# Fitting a minibinder to a strand and a helix

A protein surface that combines exposed backbone with greasy side chains poses two chemical problems. Backbone groups need well-aimed hydrogen bonds to replace the water they lose, while nonpolar groups need a partner of matching shape. Our target, a dinitrogenase iron-molybdenum cofactor biosynthesis domain-containing protein from Methanosarcinaceae, offers both kinds of surface.

Target sequence: MSKMKICVTTKDNGPEAKTDPHFGRCAYFMFLDTDTIQHEFVKNPYAAESQGAGVQAAQYIADQGADMLICGNPGPNAVSVMETAGIRIVKYPEMKATEAVQKFLETNDI

Starting binder, 81 residues: DIEGLSSAGQIAALREIRRQFFRKLRNSNNQELVFIYTDVRLRKLLRSPRVSRAAKRLARRLLREVRRRRRRYRRRRRRRQ

Every structure and binding outcome here is computed, not measured. Each step edits the template, meaning the best design so far, and is compared with it.

## Helix 2 and the approach to it

What happens with L33I and K44I, both in binder helix 2?

Prediction: Affinity is lower. Isoleucine 33 keeps leucine's contacts with target L32, T98 and V101 and adds target I37. Isoleucine 44, however, only grazes target I110, where lysine donated hydrogen bonds to the backbone of L105, N108 and I110. Binder R43 also loses close contact with target E106. The missing bonds are a plausible cause, though the edits are not separated.

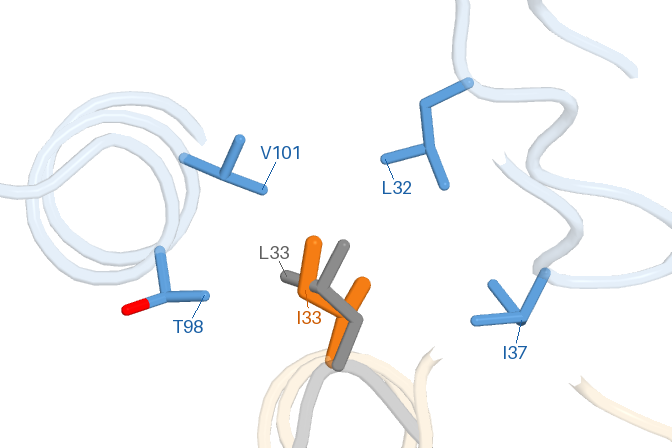
L33I beside target L32, I37, T98 and V101, with the old side chain gray, the new one orange and target residues blue. Throughout, dashed lines are the polar contacts of just the one model drawn; the discussion ignores those that don't recur across predictions.

Can the loop between binder helices 1 and 2 take N29M?

Prediction: Affinity falls sharply, and the binder cannot be placed reliably. N29 lies against target Q38 and H39, bonding to Q38 through its backbone and to both the backbone and side chain of H39. Methionine has no side-chain amide, which may explain the loss.

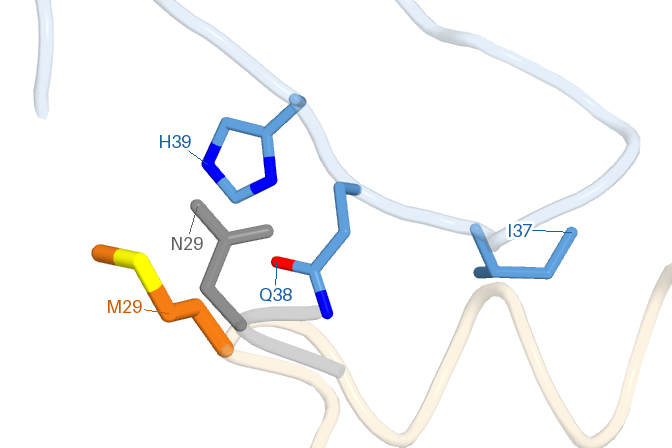
N29M near target I37, Q38 and H39.

What about K24P in helix 1 together with L33F?

Prediction: The effect is strongly negative. Proline gives up lysine's hydrogen bond to the target D35 backbone, while phenylalanine trades target L32 for M30 and H39. The binder shifts, and its N27 and S28 lose their bonds to the target strand. Either a helix-disrupting proline or an oversized ring could be responsible.

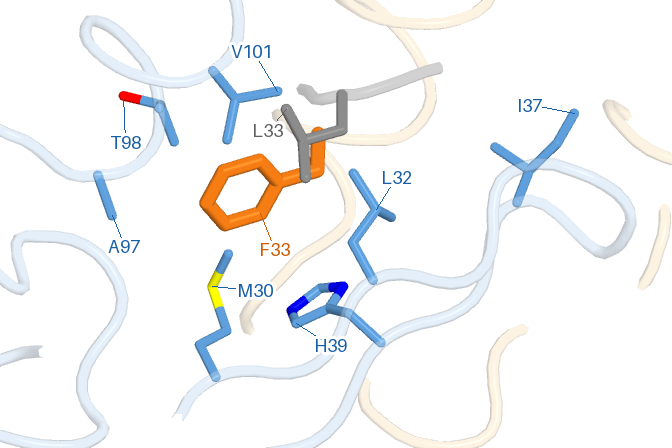
L33F among target M30, L32, H39, T98 and V101.

## Along the face of helix 2

How does the binder respond to R41H in helix 2 and R80A in helix 3?

Prediction: Affinity rises. Histidine rests against target M1, as arginine did, and position 80 has no lasting target contact in either form. The contacts do not explain the gain. Both edits enter the template.

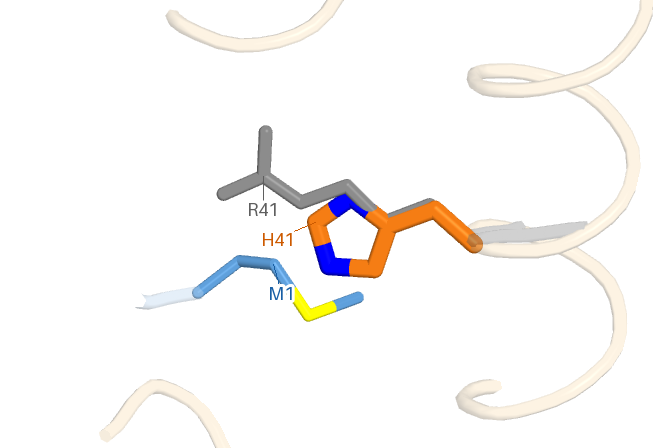
R41H next to target M1.

Do V40L and K44M change the fit?

Prediction: The pair comes out far behind. Leucine meets the same target residues as valine, L105 and E106. Methionine touches target M1 but cannot make lysine's bonds to the L105 and N108 backbone, and binder I36 loses target T98. As with K44I, removing the amino group accompanies a loss, although V40L may contribute.

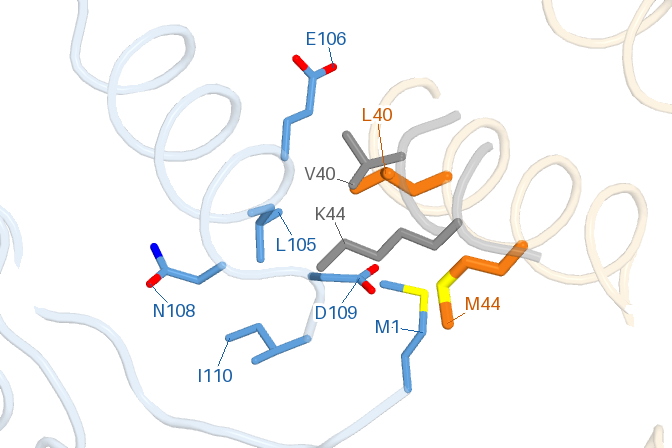
K44M and V40L near target M1, L105, E106 and N108.

What follows from I36N alone?

Prediction: Affinity is much lower, and no dependable binding arrangement emerges. Isoleucine sits against T98 and Q102 on the target helix. Although these residues are polar, their side chains also offer carbon surface, which asparagine probably covers poorly.

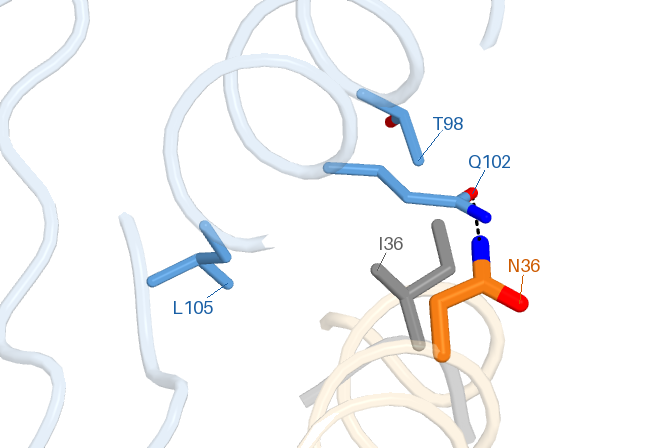
I36N opposite target T98, Q102 and L105.

And Y37F, which removes a hydroxyl from the middle of helix 2?

Prediction: This edit stabilizes the complex and joins the template. Phenylalanine keeps tyrosine's contacts with target M1, T34, I37 and L105 and also reaches L32 and V101. Binder K24 now touches target I37 too. Without a hydroxyl to accommodate, the ring seems to settle further into this largely nonpolar patch.

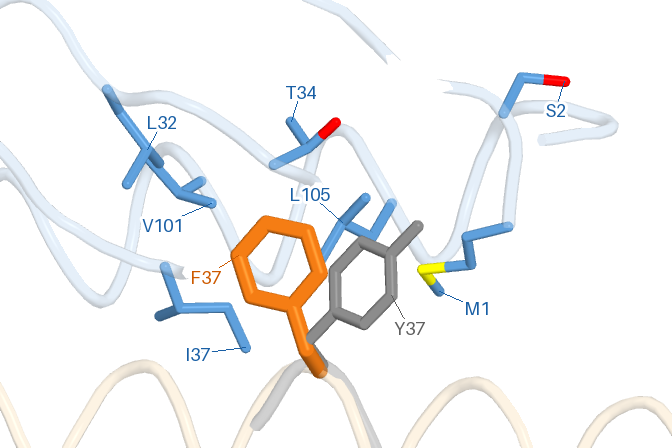
Y37F among target M1, L32, T34, I37, V101 and L105.

## The loop and the neighboring helices

What if S28L in the loop is combined with F37V?

Prediction: Affinity drops steeply. Leucine loses serine's hydrogen bond to the target I37 backbone, and valine retains only target I37 from the ring's broad footprint. Binder N27 and N29 lose bonds to the strand, and new bonds from binder N30 and R70 evidently do not compensate. Both edits remove interactions, so the blame cannot be divided.

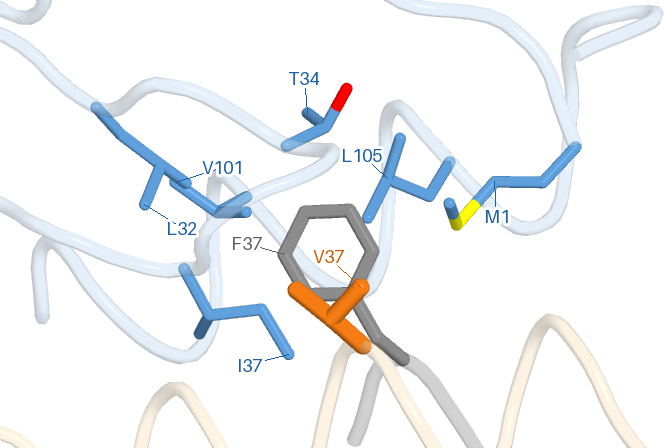
F37V facing target M1, L32, T34, I37, V101 and L105.

Do E32Q in helix 2 and R70K in helix 3 matter?

Prediction: Affinity is essentially unchanged, and the template stays. Glutamine remains against target T98 and adds a hydrogen bond to it, while lysine loses arginine's faint contact with target Q102. An extra bond need not pay, perhaps because water serves the same groups equally well.

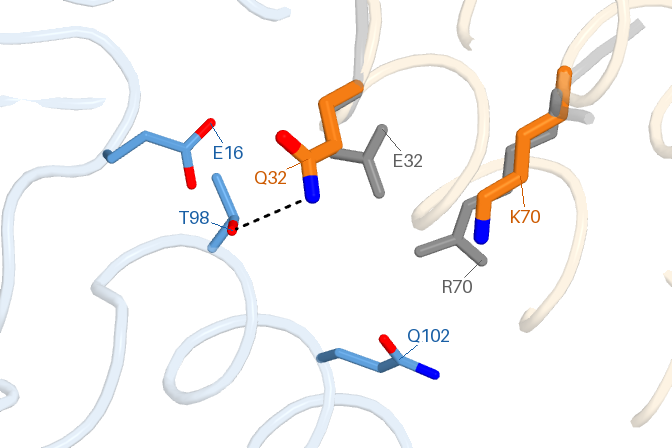
E32Q and R70K with target E16, T98 and Q102.

How does S28N, one polar residue for another, compare?

Prediction: It comes out behind. Both residues bond to the target I37 backbone, so the contacts give no clear reason. The smaller serine may simply suit the loop better.

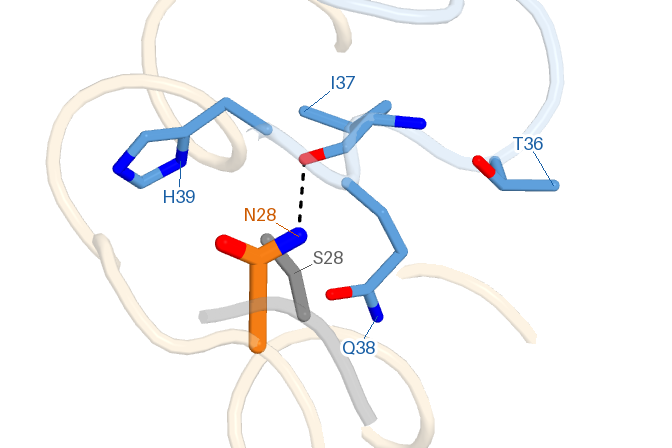
S28N alongside target T36, I37, Q38 and H39.

What does F37I do?

Prediction: It greatly destabilizes the complex. Isoleucine reaches target M1 and I37 but loses L32, T34, V101 and L105. This single edit suggests that being nonpolar is not enough here, and that the ring's size and shape matter.

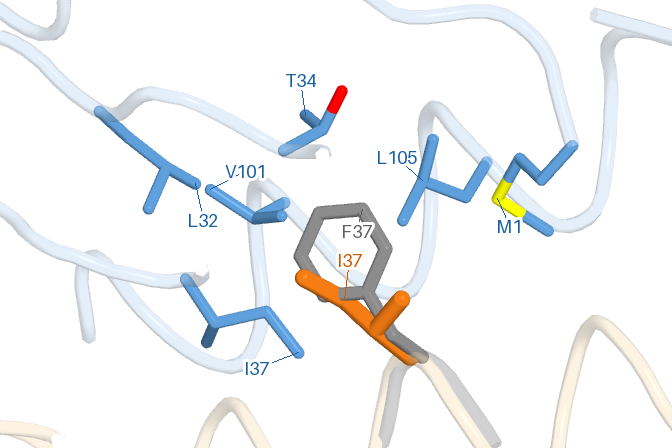
F37I with target M1, L32, T34, I37, V101 and L105.

Where do N29D and V40M take us?

Prediction: Affinity is far lower. Methionine keeps valine's partners, target L105 and E106. Aspartate loses asparagine's bonds to the strand and only brushes target P15 and H39, while binder K24 and N27 lose their bonds too. The disruption centers on the loop, which suggests N29D without clearing V40M.

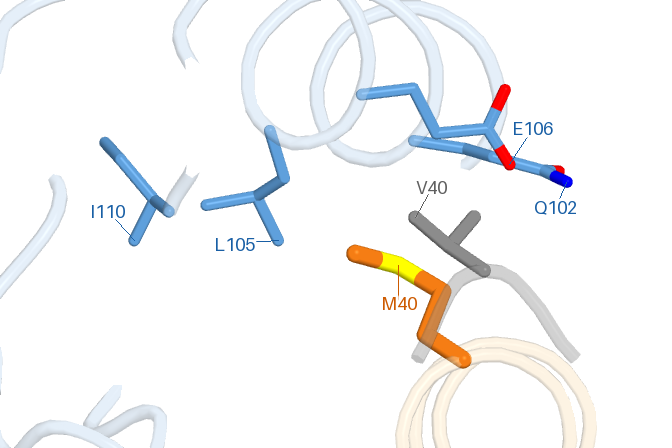
V40M near target Q102, L105, E106 and I110.

## Around the target strand

What is the effect of K24L in helix 1 with R70E?

Prediction: The effect is positive, and both edits pass into the template. Leucine gives up the bond to the target D35 backbone, stays against I37 and adds T36. Glutamate 70 loses arginine's marginal contact with target Q102. Elsewhere, binder S28 rests on target I37, N29 regains a bond to the H39 side chain, and E32 forms a salt bridge with target K96. Better nonpolar contact could help, as could less positive charge on this arginine-rich binder, but neither edit is isolated.

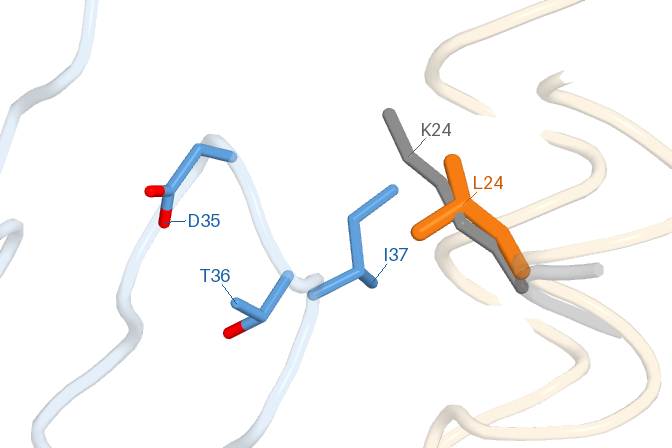
K24L beside target D35, T36 and I37.

Suppose F37Y comes with R43L, also in helix 2?

Prediction: Affinity falls. Tyrosine lacks phenylalanine's contacts with target L32 and V101, and leucine forfeits arginine's salt bridge with target E106. The earlier gain from Y37F implicates the hydroxyl, leaving the value of the salt bridge uncertain.

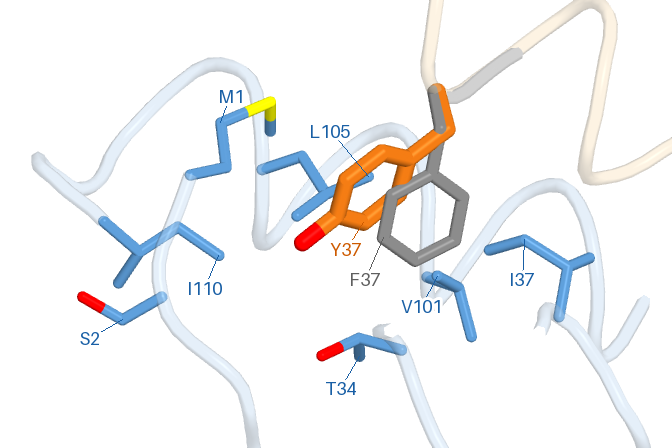
F37Y near target M1, T34, I37, V101 and L105.

What does N29D do by itself?

Prediction: The effect is large and negative. Asparagine's bonds to target Q38 and H39 give way to glancing contacts, and binder N27, S28 and N30 lose interactions with the strand. Aspartate is nearly the same shape, but it is charged and its side chain cannot donate a hydrogen bond. The amide therefore appears to organize the whole loop.

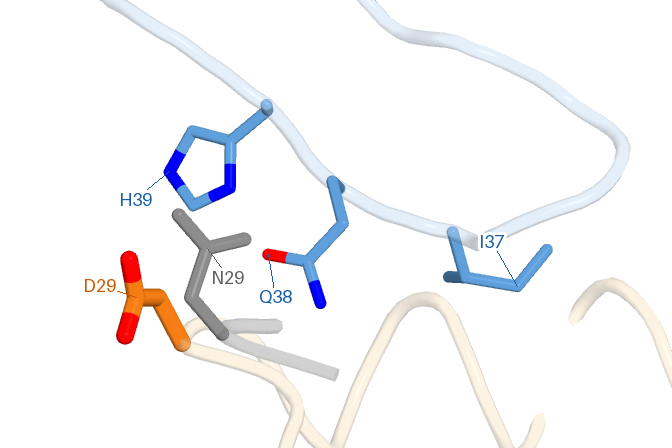
N29D facing target I37, Q38 and H39.

How do N29T and E32M fare?

Prediction: They come out well behind, by a wide margin. Threonine loses asparagine's bonds and scarcely reaches target H39, while binder N27 and S28 lose their bonds to the strand. Methionine stays against target T98 but lacks glutamate's hydrogen bond to it and the salt bridge with K96. The loop damage echoes the other edits at 29, though E32M may add to the cost.

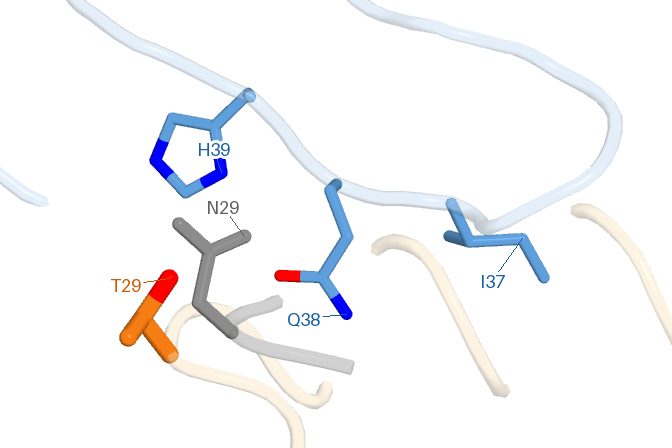
N29T by target I37, Q38 and H39.

## The interface as a whole

The best design carries K24L, Y37F, R41H, R70E and R80A. Its predicted affinity is much higher than that of the starting binder, and its interface is modelled with confidence.

Final sequence: DIEGLSSAGQIAALREIRRQFFRLLRNSNNQELVFIFTDVHLRKLLRSPRVSRAAKRLARRLLREVRRRERRYRRRRRRAQ

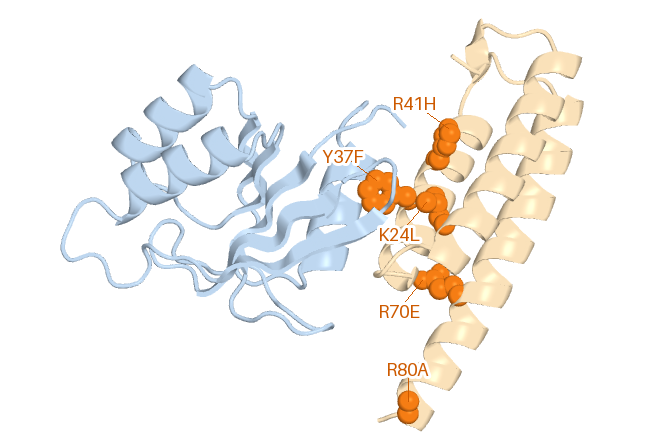
The final complex, with the target pale blue, the binder pale orange and side chains that differ from the start as orange spheres.

At the target's I37–H39 strand, the predictions favor a polar loop spanning binder positions 27 to 30, with serine at 28 and especially asparagine at 29. Between that strand and the target helix, they favor phenylalanine at binder position 37, supported by isoleucine at 36. Leucine at 24 and 33 and valine at 40 complete the nonpolar face, though these were only varied alongside other edits.

The same caution applies at the rim, where the favored design keeps binder K44 bonded to the target backbone at the end of its helix, R43 paired with target E106, and E32 paired with target K96. The predictions argue most clearly against replacing the amide at 29, putting asparagine at 36, and either shrinking the ring at 37 or giving it a hydroxyl.